User: A glutamate on a helix of the target, a bacterial methylated-DNA--protein-cysteine methyltransferase, sits cradled by a loop of this nanobody. How is the interface arranged around it?

Target: MIPTLFYTTTSSPLGGITLVASEKGLAGLYLEGQKHWPKDAHLWLRQDDTTRFDPALHALAKYFMGKRLDFDLPLDLVTGTAFQQQVWQALQEIPAGQTWTYGQLAERLGTPAAVRAIGAAVGRNPLSIIIPCHRVIGSSGSLTGYAGGLERKQWLLEHEGVTLPMS

Starting nanobody: QVQLVESGGGLVQAGGSLRLSCAASGFTVSSKSMHWYRQAPGKEREWVAAILSLGGSTHYADSVKGRFTISRDNAKNTVYLQMNSLKPEDTAVYYCNVLLKRSDGKRKHYWGQGTQVTVSS

Backbone model:
Amino acid sequence: MIPTLFYTTTSSPLGGITLVASEKGLAGLYLEGQKHWPKDAHLWLRQDDTTRFDPALHALAKYFMGKRLDFDLPLDLVTGTAFQQQVWQALQEIPAGQTWTYGQLAERLGTPAAVRAIGAAVGRNPLSIIIPCHRVIGSSGSLTGYAGGLERKQWLLEHEGVTLPMS
Amino acid sequence: QVQLVESGGGLVQAGGSLRLSCAASGFTVSSKSMHWYRQAPGKEREWVAAILSLGGSTHYADSVKGRFTISRDNAKNTVYLQMNSLKPEDTAVYYCNVLLKRSDGKRKHYWGQGTQVTVSS
Repeated sequence: MIPTLFYTTTSSPLGGITLVASEKGLAGLYLEGQKHWPKDAHLWLRQDDTTRFDPALHALAKYFMGKRLDFDLPLDLVTGTAFQQQVWQALQEIPAGQTWTYGQLAERLGTPAAVRAIGAAVGRNPLSIIIPCHRVIGSSGSLTGYAGGLERKQWLLEHEGVTLPMS
Repeated sequence: QVQLVESGGGLVQAGGSLRLSCAASGFTVSSKSMHWYRQAPGKEREWVAAILSLGGSTHYADSVKGRFTISRDNAKNTVYLQMNSLKPEDTAVYYCNVLLKRSDGKRKHYWGQGTQVTVSS
């Protein structure tokens, strides 16, 4: 059973951001127009006039100014299989300014044969930016994919100080 | 050396228009995401607009969306902010910004000196 979810929106250099939370913590961060928008989003209750989102909004403001590139927020992974949640937890180990390959992520998870399944789980990340799936790249250094689009992935990596090859 | 020089500010009546320019040297504006920020007296600097390097998508703060347009002219290595339907609350110093990697490998935000925009009622 999925708990009651609340949401708010804010603007950013990457476009509109929708933040989603339960009573336990932040449950989602979605970029305007991204893939894998939750089917149940129509059930979310808008809350702009509470303090619920203040820690997340403050942390995002610091992130976009470049003052703090990592997050320490209570998260509530209300969805996802046990495997997906393991992948999303491992993504949080990648420091700002660094990247891992999908193969390196698979090795970290102890499942080197499951690279394709890991890639699928990475793409279903419910907390864009905060769970740093943008920090996972192909073995050749290619950006490969991102639910929010490669333009935003490139922005995030450059913002964090990662040098990227020209397109 | 990296330099950003803003120009085009001034005094304008409410409802009027201004076009700000940010002349860049030491890097190519088309290869980097570029931003405009503003700072009103006694307030924190706030983000206003962005133009992204890949694809050139533009994004705006809610307070300016529909009134301001960010663009760039690659031949002049210059970024613009077209400001229409100006309001007194748009009064601020406007700053151009880029994030670049330094020779030591660390990233740094570069800012211009700013250009004053004053909107009178």

Advisor: All structures and binding effects here are computed by a model, not measured. Numbering runs sequentially along each chain, with no antibody scheme. CDR2 surrounds that glutamate, target E151, and reaches the target's P13 loop, while CDR3 lies by target M65 and H159. Each step changes the parent, the best design so far.

User: What happens with L52->M/S57->R in CDR2, plus K101->R in CDR3?

Advisor: A large predicted loss, with no reliable pose. In the parent, L52 rests against target E151 and W155, S57 hydrogen-bonds to that glutamate, and K101 to target T163. Longer side chains may crowd these spots, but none can be singled out.

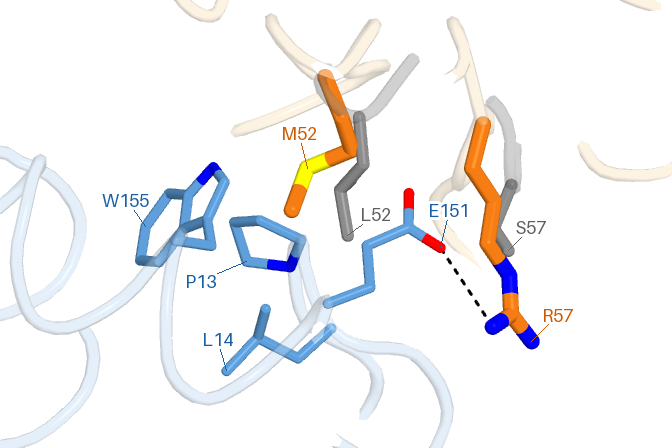
L52->M/S57->R near target E151 and W155, with old side chains gray, new ones orange and target residues blue. The close-ups each come from a single predicted structure, whose polar contacts are dashed; some don't hold up in repeat predictions, and the text doesn't count them.

User: And K108->E/H109->Q in CDR3?

Advisor: This brings a predicted gain and becomes the parent. Glutamine keeps histidine's hydrogen bond to the backbone of target M65, and position 108 has no lasting target contact with either charge. The contacts don't explain the improvement.

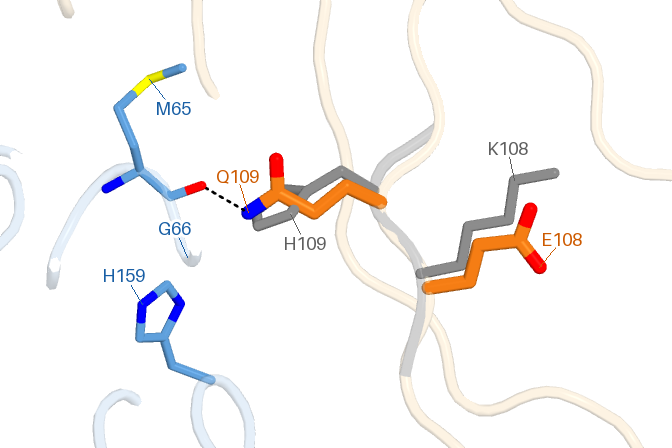
K108->E/H109->Q with target M65, G66 and H159.

User: What about R107->T, next door?

Advisor: The result is a predicted loss. Arginine hydrogen-bonds to the backbones of target G66 and H159 and lies against target L69, E160 and G161. Threonine retains only the G161 contact, probably being too short to span the site.

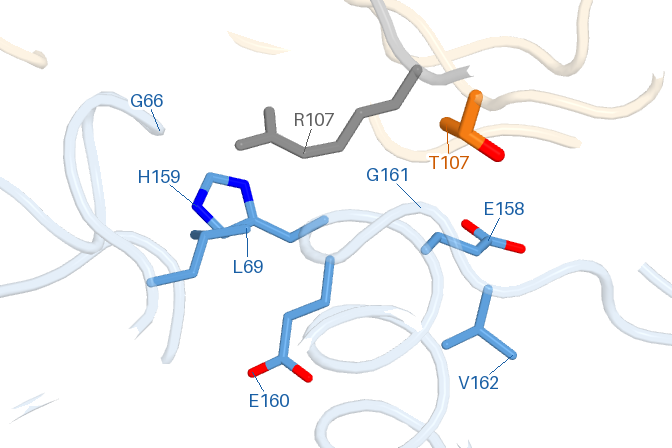
R107->T among target G66, L69, H159 and G161.

User: How does H59->F/K101->R fare?

Advisor: It gives a large predicted loss. In CDR2, phenylalanine still covers target P13, L14 and G15 but lacks histidine's hydrogen bond to the G15 backbone. Arginine touches target T163 without lysine's hydrogen bond. Either change could be responsible.

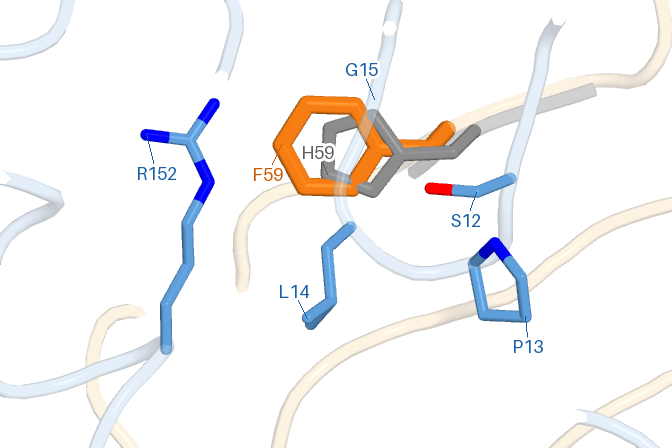
H59->F beside target P13, L14 and G15.

User: Suppose CDR1 and CDR3 change together, with H35->K/L99->E/R107->G?

Advisor: The predicted loss is large, and the binder's placement becomes uncertain. The parent's H35 hydrogen-bonds to target W155, and its L99 leans on target H159. Burying charges there may be costly, and glycine has no side chain to replace arginine's bridge.

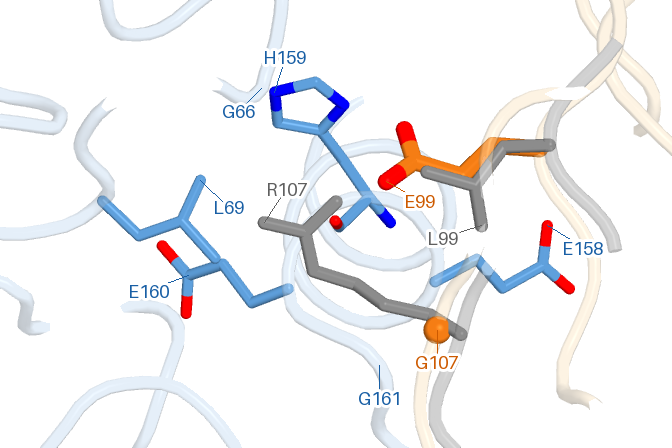
L99->E/R107->G near target G66, H159 and E160.

User: What does Q109->F do?

Advisor: It yields a predicted gain and is carried forward. Glutamine's hydrogen bond to the target M65 backbone gives way to packing against target M65, G66 and H159. A broad nonpolar ring seems to suit this patch better than an amide.

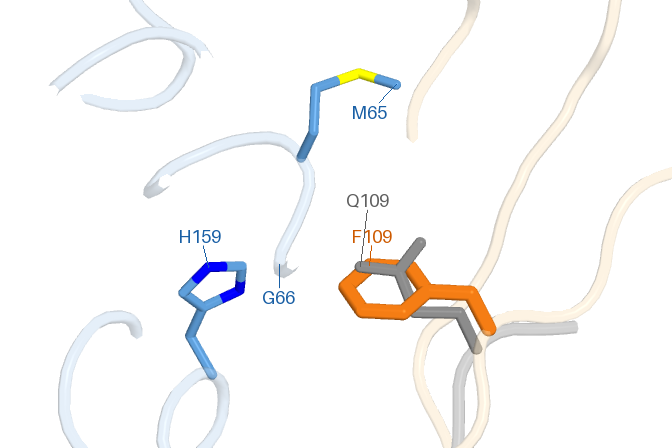
Q109->F beside target M65, G66 and H159.

User: And H59->F alone?

Advisor: That is a large predicted loss. Both rings lie against target P13, L14 and G15, and this parent shows no hydrogen bond there, so the contacts leave the result unexplained. Histidine's polarity or smaller size may matter.

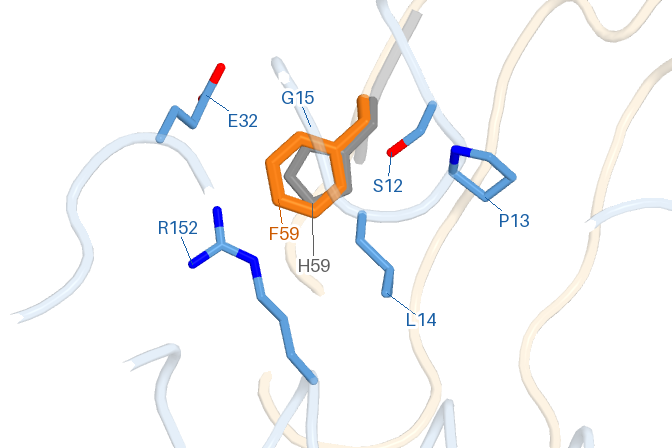
H59->F with target P13, L14, G15 and R152.

User: What comes of K101->R/R107->T/F109->H, all in CDR3?

Advisor: A large predicted loss follows, and the binder sits differently. Positions 101 and 107 give up hydrogen bonds to target G161, T163 and H159, and only graze the area around target Q154. Position 109 leaves the target M65 patch to bond with target E158. With the whole pose shifted, individual effects are unclear.

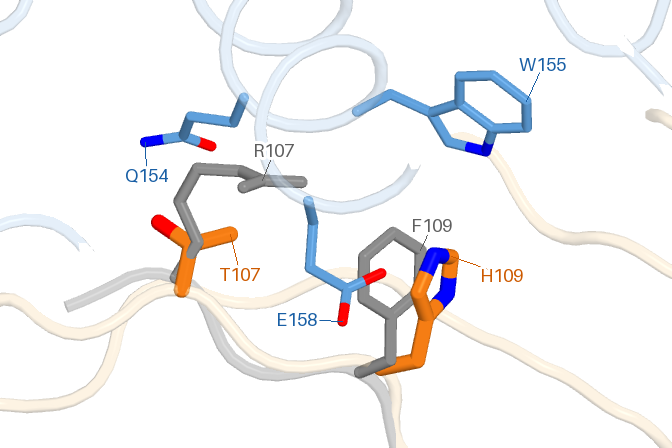
R107->T/F109->H near target Q154, W155 and E158, with the old binder laid onto the new pose.

User: How about S53->L/H59->T/R107->K?

Advisor: This step shows a large predicted loss, without a dependable pose. In the parent, S53 only brushes target Q154 and E158. Leucine adds bulk there, threonine removes the ring lying on the target's P13 loop, and lysine keeps arginine's charge without its flat hydrogen-bonding head. Any could contribute.

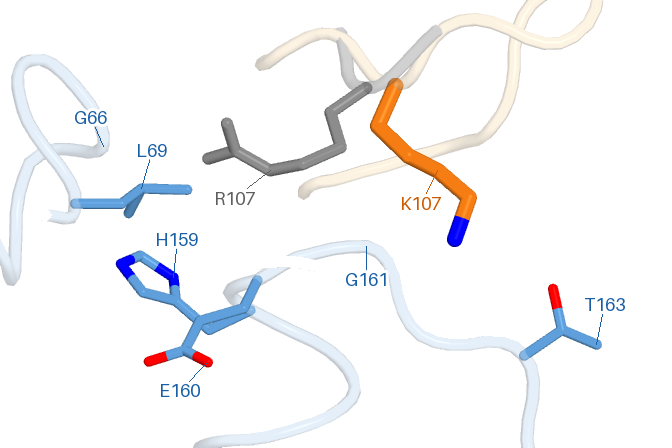
R107->K near target G66, H159 and E160, with the variant laid onto the earlier design's pose.

User: What about L52->I?

Advisor: The model predicts a large loss and cannot settle on a pose. Leucine fits against target E151 and W155. Isoleucine is equally large but branches nearer the backbone, which suggests that shape matters here beyond hydrophobicity.

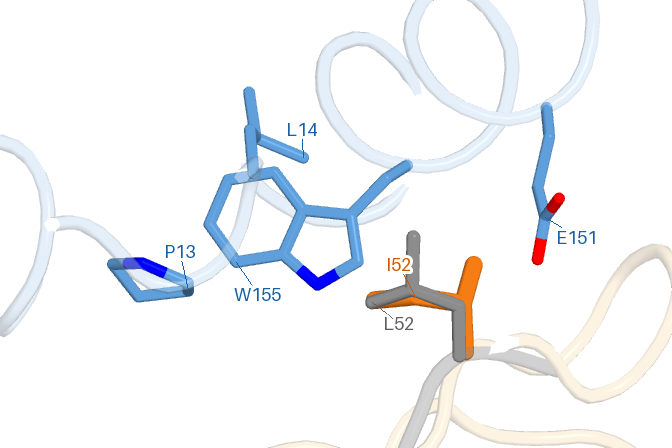
L52->I beside target E151 and W155.

User: And L99->A/F109->H?

Advisor: Together they cause a large predicted loss. Alanine no longer reaches target H159, while histidine touches target M65 and G66 and bonds to the M65 backbone, but also misses H159. Leaving that residue less covered may be the cost. New framework contacts, from binder Y37, R45 and D62 to target F64, M65 and S11 respectively, don't compensate.

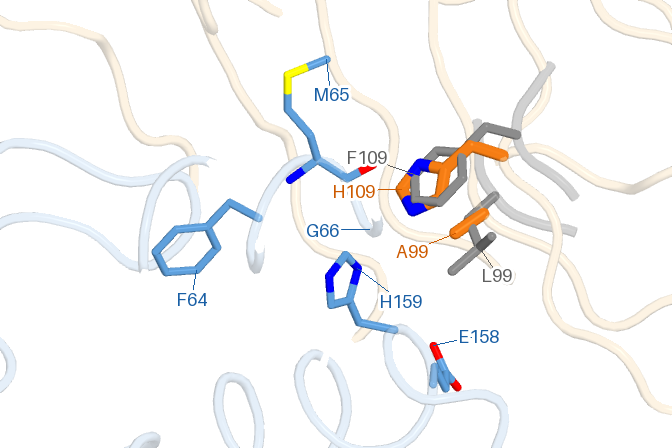
L99->A/F109->H near target M65, G66 and H159.

User: Where does G55->D/L99->Y lead?

Advisor: To a large predicted loss, with no trustworthy placement. Binder G55 skims target E151, so aspartate might be repelled, and tyrosine may be too bulky for leucine's place against target H159. This step cannot separate the two.

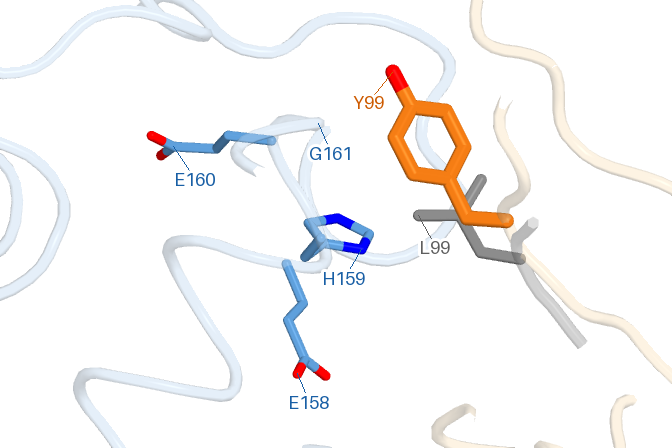
L99->Y beside target E158, H159 and E160.

User: What is the effect of K101->F/R107->L/F109->Q?

Advisor: Predicted binding suffers a large loss, and no clear pose emerges. Nonpolar side chains at 101 and 107 cannot supply the parent's hydrogen bonds to target G161, T163 and H159, which may be part of the reason. Glutamine also undoes the earlier change to an aromatic ring.

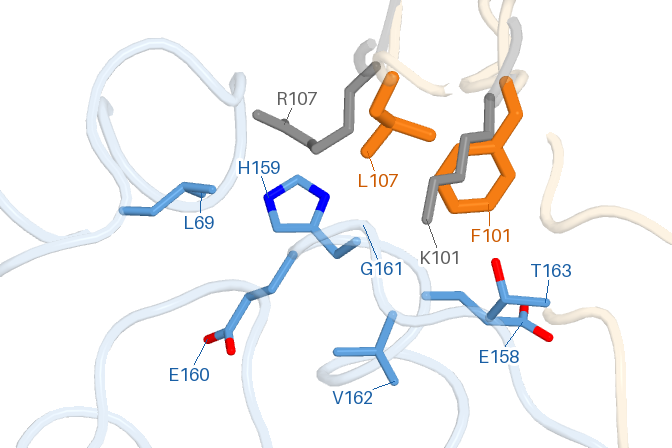
K101->F/R107->L near target H159, G161 and T163, with the variant laid onto the earlier design's pose.

User: And G55->D/G56->E/R107->Q?

Advisor: Again the predicted loss is large and the pose unresolved. The backbone of binder G56 hydrogen-bonds to target E151, so new acids here plausibly repel that glutamate. Glutamine also lacks arginine's reach and charge.

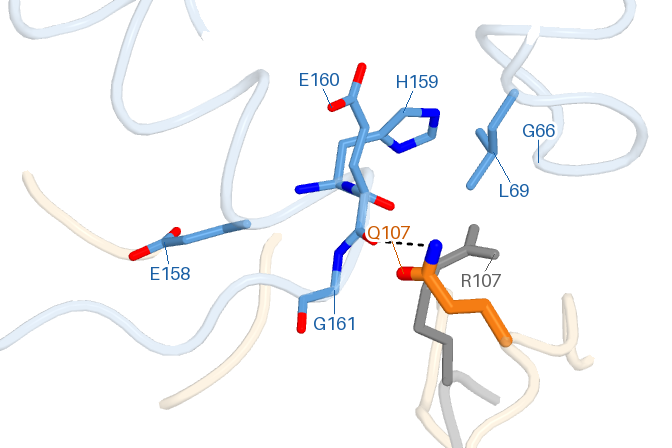
R107->Q among target G66, L69, H159 and E160.

User: How does H59->W/K101->T/R107->Y compare with the parent?

Advisor: It comes out as a large predicted loss, too uncertain in placement to show new contacts. Bulky rings may fit poorly where histidine meets the target's P13 loop and arginine bonds to target H159. Threonine may fall short of target T163.

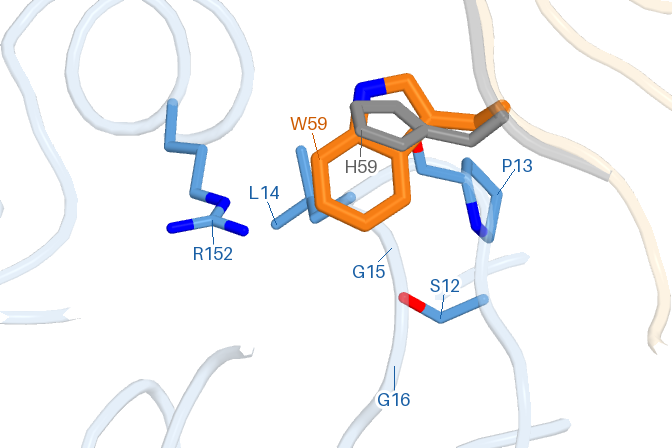
H59->W near target P13, L14 and G15, with the variant laid onto the earlier design's pose.

User: What about L54->N/G55->L/K101->N?

Advisor: A predicted gain makes this the new parent. Binder N54 gives up leucine's contact with target L150 but hydrogen-bonds to target Q154. Binder L55 lies against target E151 and bonds to it through its backbone, where glycine hardly touched. Binder N101 trades bonds with target G161 and T163 for one to the target E158 backbone, still touching G161, while binder F109 loses contact with target M65. A closer hold on the glutamate may help, but no change is isolated.

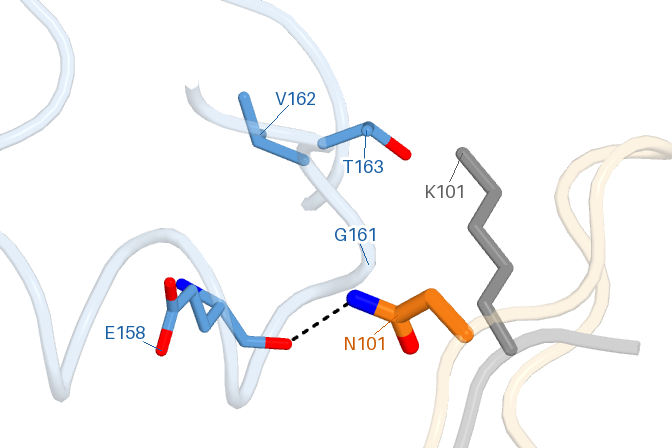
K101->N beside target E158, G161 and T163.

User: And N54->D/G56->M/R107->N?

Advisor: These produce a large predicted loss and no convincing pose. Aspartate would put negative charge where asparagine touches target E151, methionine may distort the glycine turn that bonds to it, and asparagine is probably too short to link target G66 and H159.

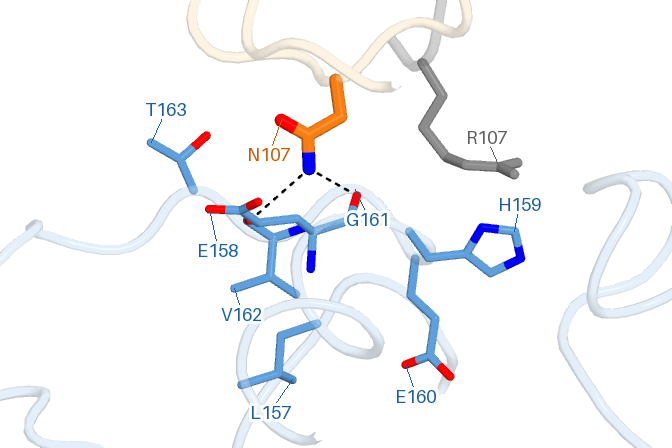
R107->N near target H159, E160 and G161.

User: Which design stands best overall?

Advisor: The one carrying L54->N/G55->L/K101->N/K108->E/H109->F, a large predicted gain over the start with a confidently modelled interface.

Final nanobody: QVQLVESGGGLVQAGGSLRLSCAASGFTVSSKSMHWYRQAPGKEREWVAAILSNLGSTHYADSVKGRFTISRDNAKNTVYLQMNSLKPEDTAVYYCNVLLNRSDGKREFYWGQGTQVTVSS

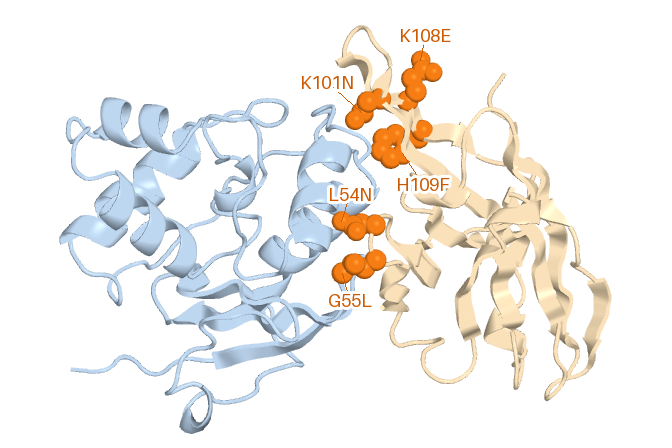
The whole final complex, with the target pale blue, the binder pale orange and side chains that differ from the start as orange spheres.

User: So what does this target want from a binder?

Advisor: The predictions favor a CDR2 that surrounds target E151 with backbone hydrogen bonds from binder positions 55 to 57 and offers small polar side chains to target Q154. Single changes support leucine at binder 52 against target W155, histidine at 59 on the target's P13 loop, arginine at 107 reaching the target backbone, and phenylalanine at 109 by target G66. Support for binder H35, N54, L55, L99 and N101 comes only from combined changes, and the framework contacts of Y37 and W47 are untested.

The predictions argue against isoleucine at binder 52, phenylalanine at 59 and shortening 107. More tentatively, they disfavor acids near target E151 and removing the binder's cover over target H159.